Mutating an antibody Fv against a DinB family protein from Terriglobia

Target sequence: MRVTGVLVCALMACAARAQNPLVTTATQRYFNGVRRNLEASADAMPASKYGFRLTEGQMTFAEWLNHATQRNYSDCAVMKGESVPEAEKEAAKLKHKGEVSKALKESFAYCAEALQGMDDQKAISSPAMSNALLHVLVHNNEIYGNVVGYLRVCGFIPPSTARRGNQGKKD

Starting Fv: VH: EVKLVESGGGLVKPGGSLKLSCAASGFDFRRYEMSWVRQTADKRLEWVASIIRLRYAYYSGSVKGRFTISRDIARNILYLQMSSLRSEDTAMYYCARTDPETDGFDHWGQGTLVTVSS VL: DVVVTQTPLSLPVSLGDQASISCRSSEVYPSSEDADVIEWYLQKPGQSPKLLIYKRSNRAPGVPDRFSGSGSGTDFTLKISRVEAEDLGVYYCFDNEYGSPKFGGGTKLEIK

Predicted structure:
């Protein structure tokens, strides 16, 4: 009775690949947070204020969200190994709450698919892959940081602040 | 209990100036967007100007460059400084508060009449 | 600038009639959420205007359910299912888009 060493090595390689993904688990958690914050920001700003600028030199509220939409598509297309969807270019032209908010939510759904197909090996497989993974988090949080100011000036409580108060009440 | 009371209206000659006031009470004045809306004798309503906080003011094209909206948070007073007045500026001027939940003018004053006539 | 057109300018009714008032905006609002800038006001004789409908279809506090707002694109409608004497006055639609909010010309609801 003989067992070949090739079979044992193949089984150990399969077991090693079943390791708990540390990088992509953390990425998914932060992605869900920034997605929730930006989507809730889009809902919280009234339609009448989507054209509001904090200063003459800054983008409108709509343009900030469109910028998030565009970079979601470009970053997450890299992660999926795809060409950038035409929705990326179309987002720059949107100005009203319903269309801007819908495009933003669709771009986050596109990124959610990209992250579902991600593992730790793929995440570090090239500079382009690692850059896209980090940039989608950093850029969306940068946009949320700007949008917080827009919400507060217009008299609204930012989503992350509202959840901290609600979390205390629930507990 | 929300109360808005306009004052400062009157008769003024074309090219003249006038400053309207709106005394606000019964709410946290600094938190609310405030607006001026005018009504001409034919009952048409025209939005004139709005201010968010202290410095985010915007104006209708018909008054831009001639009117300035401002507010005194300490005294709970909204102002409209009108300059280079014209006969078409003759109207009842209302002060209005925007409710952030409805995004509508949920309270209006009773108005102050401005008449621009030779 | 946004242009807002109301029709009719005058709407004579009998009490108990259904009434319908049209508002057209030069700005296109493809979805109902885009159109959340559309509001309706009622001015009764001798009074200041009062908020009736906000965000296109929501009744302001205290407004009876016989009032309803609807529409999208460029065309918006206020309906009164059964006109009562307290409903008489001038109705204004309002496009509350930032930077250039505009009232319609008004519709006078009156007894024929």
């Amino acid at each position: 009775m003989r067992v070949t060493g090739v079979l044992v090595c193949a089984l150990m390689a399969c077991a090693a690949r079943a390791q708990n993904p540390l990088v992509t688990t953390a990425t998914q958690r932060y992605f869900n947070g920034v997605r929730r914050n930006l989507e809730a920001s889009a809902d919280a700003m009234p339609a009448s204020k989507y054209g509001f600028r904090l200063t003459e030199g800054q983008m409108t509220f709509a343009e900030w969200l469109n910028h998030a939409t565009q970079r979601n598509y470009s970053d997450c297309a890299v992660m999926k190994g795809e060409s950038v969807p035409e929705a990326e270019k179309e987002a720059a032209k949107l100005k009203h709450k319903g269309e801007v908010s819908k495009a933003l939510k669709e771009s986050f759904a596109y990124c959610a698919e990209a992250l579902q197909g991600m593992d730790d090996q793929k995440a570090i497989s090239s500079p382009a892959m690692s850059n896209a993974l980090l940039h989608v988090l950093v850029h969306n949080n940068e946009i949320y940081g700007n949008v917080v100011g827009y919400l507060r000036v217009c008299g609204f409580i930012p989503p992350s602040t509202a959840r901290r108060g609600n979390q205390g009440k629930k507990d | 209990e929300v109360k808005l009371v306009e004052s400062g209206g009157g008769l003024v000659k074309p090219g003249g100036s006038l400053k309207l006031s709106c005394a606000a009470s019964g709410f946290d004045f600094r938190r609310y967007e405030m607006s001026w809306v005018r009504q001409t004798a034919d009952k048409r309503l025209e939005w004139v100007a709005s201010i968010i906080r202290l410095r985010y003011a915007y104006y209708s094209g018909s008054v831009k460059g001639r009117f300035t909206i401002s507010r005194d948070i300490a005294r709970n007073i909204l102002y409209l400084q009108m300059s280079s007045l014209r006969s078409e500026d003759t109207a009842m001027y209302y002060c209005a508060r925007t409710d952030p939940e409805t995004d509508g003018f949920d309270h209006w004053g009773q108005g102050t009449l401005v008449t621009v006539s030779s | 600038d946004v242009v807002v057109t109301q029709t009719p300018l005058s709407l004579p009714v009998s009490l108990g009639d259904q009434a319908s008032i049209s508002c057209r905006s030069s700005e296109v609002y493809p979805s109902s959420e885009d159109a959340d800038v559309i509001e309706w006001y009622l001015q009764k004789p001798g009074q200041s205007p009062k908020l009736l409908i906000y965000k296109r279809s929501n009744r302001a506090p205290g407004v009876p359910d016989r009032f309803s707002g609807s529409g999208s694109g460029t065309d918006f409608t206020l309906k009164i299912s059964r006109v009562e004497a307290e409903d008489l006055g001038v109705y204004y639609c309002f496009d509350n888009e930032y930077g250039s909010p505009k009232f319609g010309g008004g519709t006078k609801l009156e007894i024929k």

The site comprised target loop residues P46 to L54, a patch from K95 to E99, and a helix end and loop from R152 to F156, with D43 and D171 at the margins. A structure prediction model supplied every structure and outcome described here, and none was measured. Numbering is sequential along each chain. Antibody residues are marked VH or VL, and all others belong to the target.

1. The first mutant changed VH D to G at position 103 and VL N to D at position 96. The aspartate had touched P46 and hydrogen-bonded to S48, and the asparagine had rested against S48. Predicted binding was reduced. VL D96 still met S48, but glycine made no lasting contact, so the missing hydrogen bond was a plausible cause.

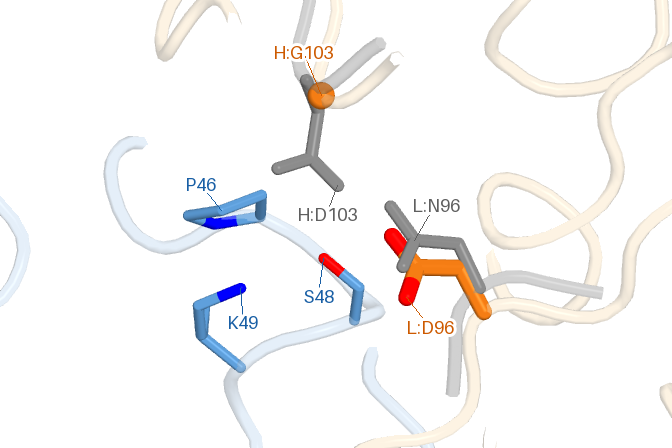
VH D to G at 103 and VL N to D at 96 near P46, S48 and K49, with old side chains gray, new ones orange and target residues blue. Here and below, any dashes link polar atoms that lie close in one sampled model; a bond that most other predictions lack is treated as absent in the text.

2. VH Y to M at position 56 was paired with VL E to Y at position 33. The tyrosine had lain against F52, L54 and V153. The glutamate had touched K97 and G98, forming a salt bridge with the lysine. The mutant ranked worse. Methionine lost L54, the new tyrosine only grazed the target, and VH I52 and R53 shed contacts, so either mutation could have been responsible.

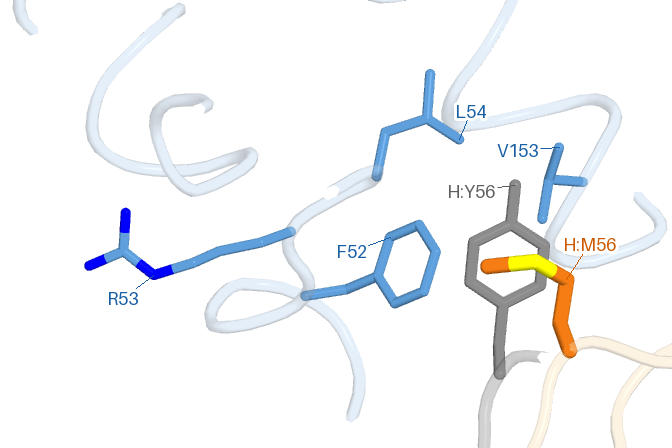
VH Y to M at 56, with target F52, R53, L54 and V153.

3. Next came VH E to Y at position 33, replacing a salt-bridge partner of K49, and VL E to L at position 97, where contact with S48, K95 and H96 had been faint. Predicted affinity increased, and this became the working design. Tyrosine packed against K49 and C154 and hydrogen-bonded to the C154 backbone, while leucine stayed peripheral. The new packing may have helped, as may removing a charge with no firm partner.

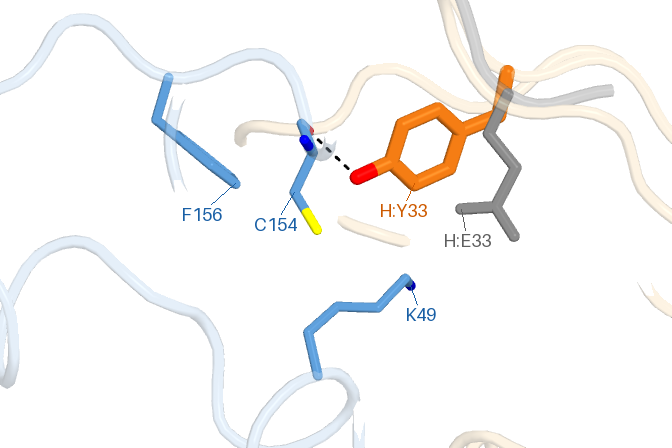
VH E to Y at 33, with target K49, C154 and F156.

4. VH D to G at position 103 was combined with VL Y to F at position 29. The aspartate now bonded to S48 and paired with K49, and the tyrosine leaned on H96. Computed binding went down sharply. Phenylalanine preserved the H96 contact, whereas glycine again held nothing, pointing to the lost carboxylate as the likelier cause.

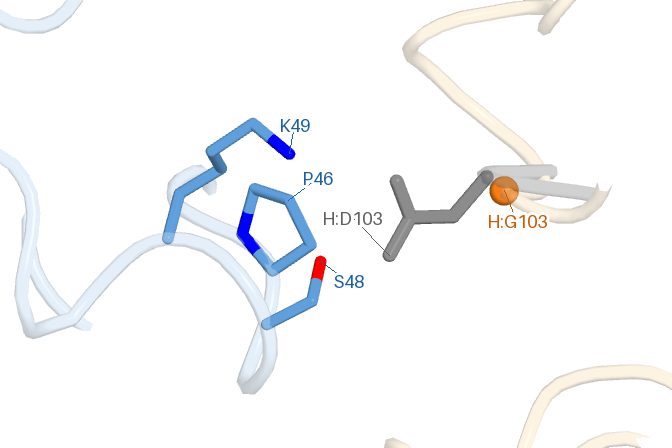
VH D to G at 103, with target P46, S48 and K49.

5. Both mutations lay in VL: D to E at position 34 and D to G at position 36. The former residue had touched H96 and bonded to the backbone of G98 and E99, while the latter had brushed A47. This mutant ranked worse. Glutamate lost the G98 hydrogen bond and remained near the like charge of E99. It may have been too long, or glycine may have loosened the loop.

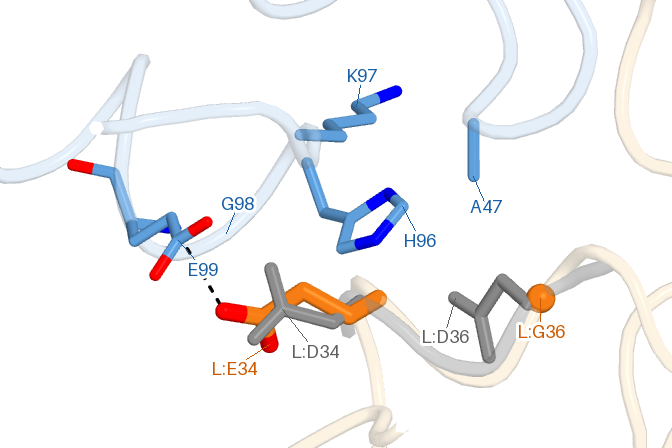
VL D to E at 34 and D to G at 36, with target A47 and H96 to E99.

6. In VH, I to V at position 52 accompanied Y to K at position 56. Isoleucine had packed against F52 and V153, and tyrosine had touched F52 and bonded to the target's R53 backbone. Predicted binding was essentially unchanged, and the working design was retained. Valine scarcely reached V153, but lysine lay along F52 and V153 and bonded to the L54 backbone, perhaps compensating.

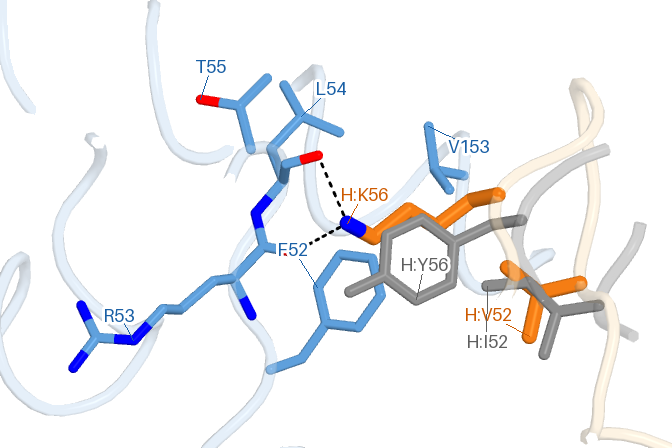
VH Y to K at 56 and I to V at 52, with target F52 to T55 and V153.

7. This mutant carried VH I to W at position 52, against F52 and V153, and VL D to H at position 34, against H96, G98 and E99. Predicted affinity decreased steeply. The model could not place the antibody with confidence, leaving no dependable contacts to interpret, although either larger side chain might have crowded the interface.

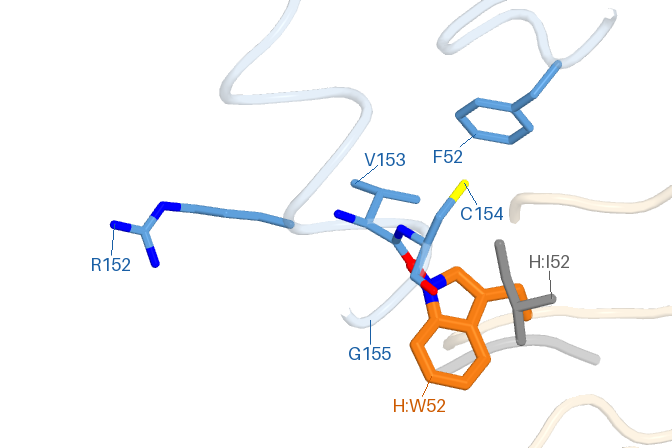
VH I to W at 52, with target F52 and R152 to G155.

8. VL Y to W at position 29 and VL N to Q at position 96 enlarged residues that had rested on H96 and S48, respectively. The mutant ranked far worse. No reliable binding arrangement emerged, so lack of room was only a possible explanation.

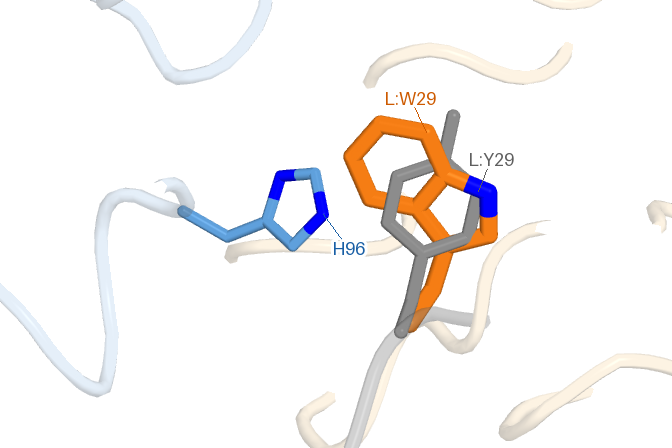
VL Y to W at 29, with target H96.

9. VH Y to W at position 33 was joined by VL N to H at position 96. Tyrosine had engaged K49 and C154, and asparagine S48. Predicted binding was greatly reduced. Tryptophan kept the tyrosine's contacts and added F156, but histidine only skimmed S48 and K49, and VH R53 left G155. A poor fit at VL 96 was plausible, though not isolated.

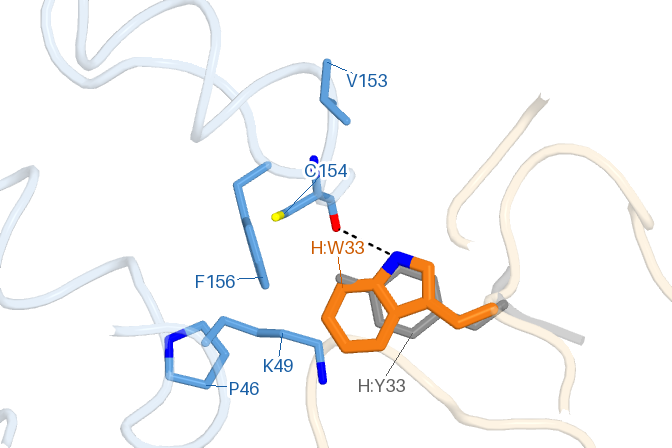
VH Y to W at 33, with target P46, K49, V153, C154 and F156.

10. The VL mutations were L to E at position 97 and Y to T at position 98. Leucine had been marginal, while tyrosine had covered K49, G51 and F52 and made a backbone-to-backbone hydrogen bond with S48. Computed binding went down a long way. Threonine kept that bond and added another to S48 but lost the packing, which probably mattered. Restoring the glutamate may also have contributed.

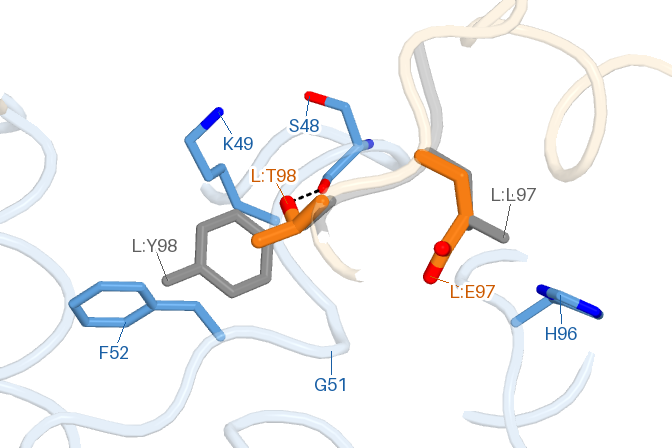
VL Y to T at 98 and L to E at 97, with target S48, K49, G51, F52 and H96.

11. VH Y to H at position 56 came with VL D to A at position 36. Tyrosine had met F52 and the target's R53 backbone, and aspartate had grazed A47. The mutant ranked better and became the working design. Histidine packed against both F52 and V153, while alanine remained barely in contact. The smaller ring may have fitted better, or shedding an acid from an acidic loop may have helped.

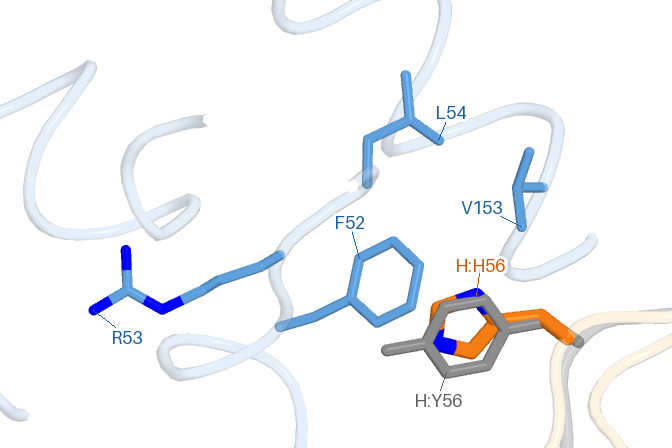
VH Y to H at 56, with target F52, R53, L54 and V153.

12. VL A to L at position 36, beside A47, was tested with VL Y to F at position 98, over S48, K49, G51 and F52. Predicted affinity decreased. Phenylalanine reproduced the tyrosine's contacts, but leucine found no steady partner, VL E33 left G98, and VL D34 lost its bond to E99. Leucine may have disturbed that loop, although a role for the missing hydroxyl was not excluded.

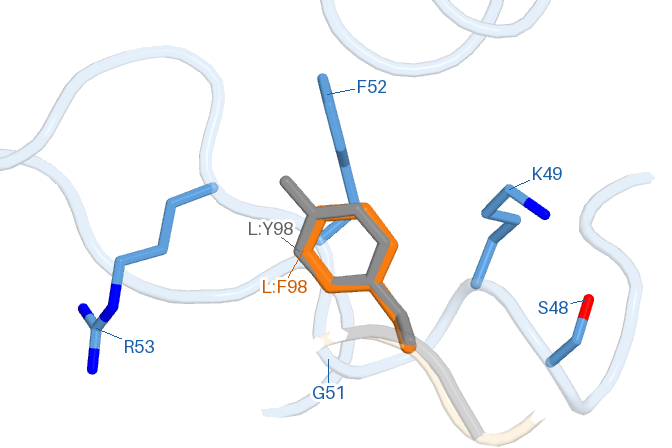
VL Y to F at 98, with target S48, K49, G51, F52 and R53.

13. VL N to D at position 96 and VL L to P at position 97 replaced residues that were then only lightly touching S48 and, for leucine, H96. Predicted binding was much reduced. The complex was too uncertain to read. Proline restricts the backbone and might have distorted the loop bearing VL Y98, but the added charge was also suspect.

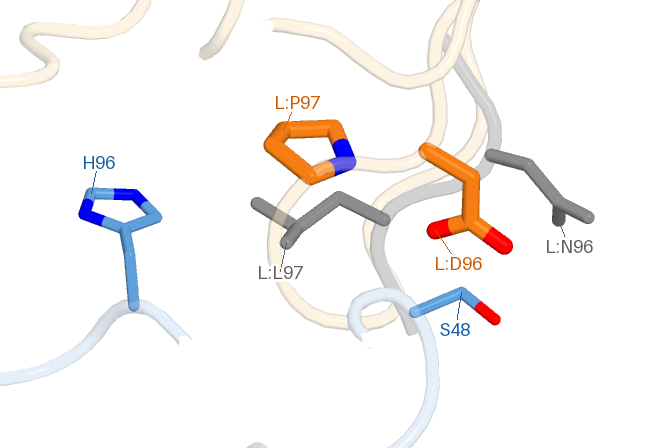
VL L to P at 97 and N to D at 96, with target S48 and H96.

14. VH R to K at position 53, next to G155, was paired with VL Y to V at position 98, on the S48 to F52 stretch. The mutant ranked worse. Lysine moved onto V153, and valine kept the backbone bond and the tyrosine's packing partners. The contacts offered no clear explanation.

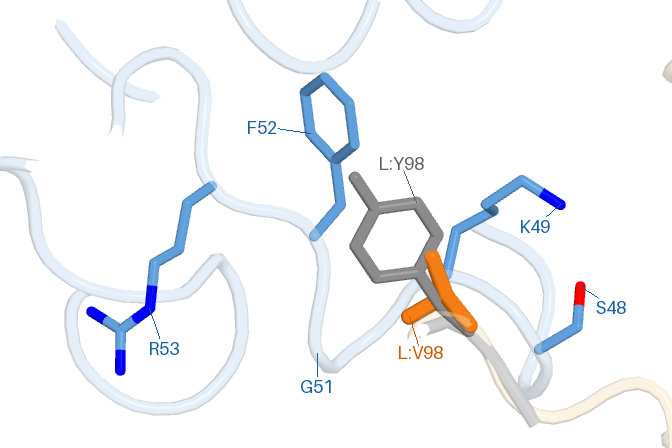
VL Y to V at 98, with target S48, K49, G51, F52 and R53.

15. VH Y to E at position 33 restored the starting residue where tyrosine had engaged K49 and C154. With it came VL D to S at position 34, which had met H96 and the G98 and E99 backbone. Computed binding went up, giving a new working design. Glutamate took over the K49 salt bridge from VH D103. Serine kept H96 and G98 and hydrogen-bonded to E99, on which VL P30 now packed. A small neutral residue probably suited this acidic neighbor, though the two mutations were not separated.

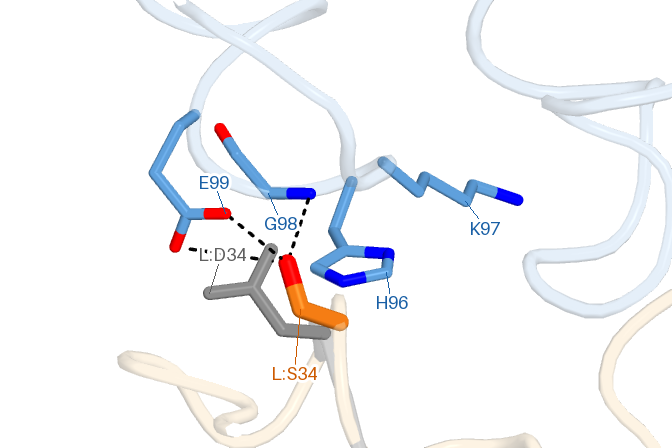
VL D to S at 34, with target H96, K97, G98 and E99.

16. VH R to G at position 53 was combined with VL E to D at position 33. Arginine had packed on V153 and bonded to the backbone of R152 and V153, while glutamate had lain against K97 and G98. Predicted affinity decreased markedly. Glycine hardly touched V153, and aspartate bonded to G98 but left K97 and approached the like charge of E99. Lost anchoring and repulsion could both have contributed.

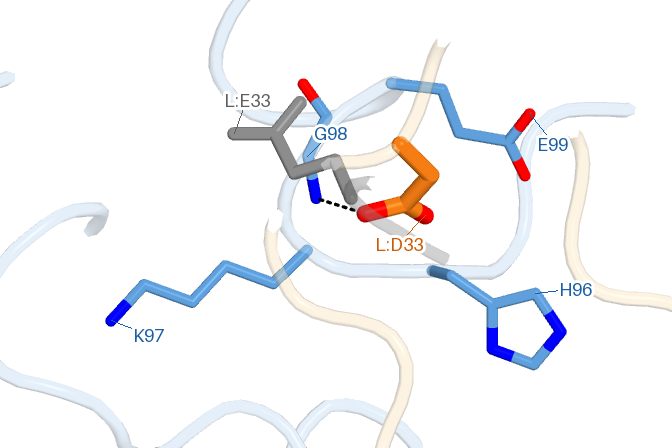
VL E to D at 33, with target H96 to E99 and the old binder laid onto the new pose.

Mutant 15 was the best overall, ranking far better than the start with a confidently predicted interface. Its net mutations were VH Y to H at position 56 and, in VL, D to S at position 34, D to A at position 36 and E to L at position 97.

Final Fv: VH: EVKLVESGGGLVKPGGSLKLSCAASGFDFRRYEMSWVRQTADKRLEWVASIIRLRHAYYSGSVKGRFTISRDIARNILYLQMSSLRSEDTAMYYCARTDPETDGFDHWGQGTLVTVSS VL: DVVVTQTPLSLPVSLGDQASISCRSSEVYPSSESAAVIEWYLQKPGQSPKLLIYKRSNRAPGVPDRFSGSGSGTDFTLKISRVEAEDLGVYYCFDNLYGSPKFGGGTKLEIK

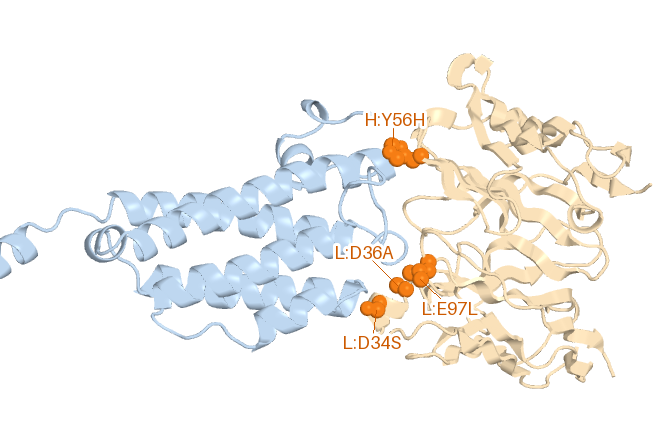
The final complex, with the target pale blue, the binder pale orange and side chains that differ from the start as orange spheres.

Around target S48 and K49, the predictions favored aspartate at VH 103, asparagine at VL 96 and tyrosine at VL 98, with glutamate or tyrosine at VH 33. Against F52 and V153, they favored moderate-sized packing residues, isoleucine at VH 52 and histidine at VH 56, with arginine at VH 53 reaching the target backbone. Along K95 to E99, the best design kept VL E27, Y29 and E33 and placed a small, neutral hydrogen-bonding residue at VL 34. It also carried uncharged residues at VL 36 and 97.

Because mutations came in pairs, these preferences remain inferences. The predictions argued against glycine at VH 53 or 103, tryptophan at VH 33, VH 52 or VL 29, proline at VL 97, longer or bulkier residues at VL 34, and every replacement tried at VL 33, 96 and 98.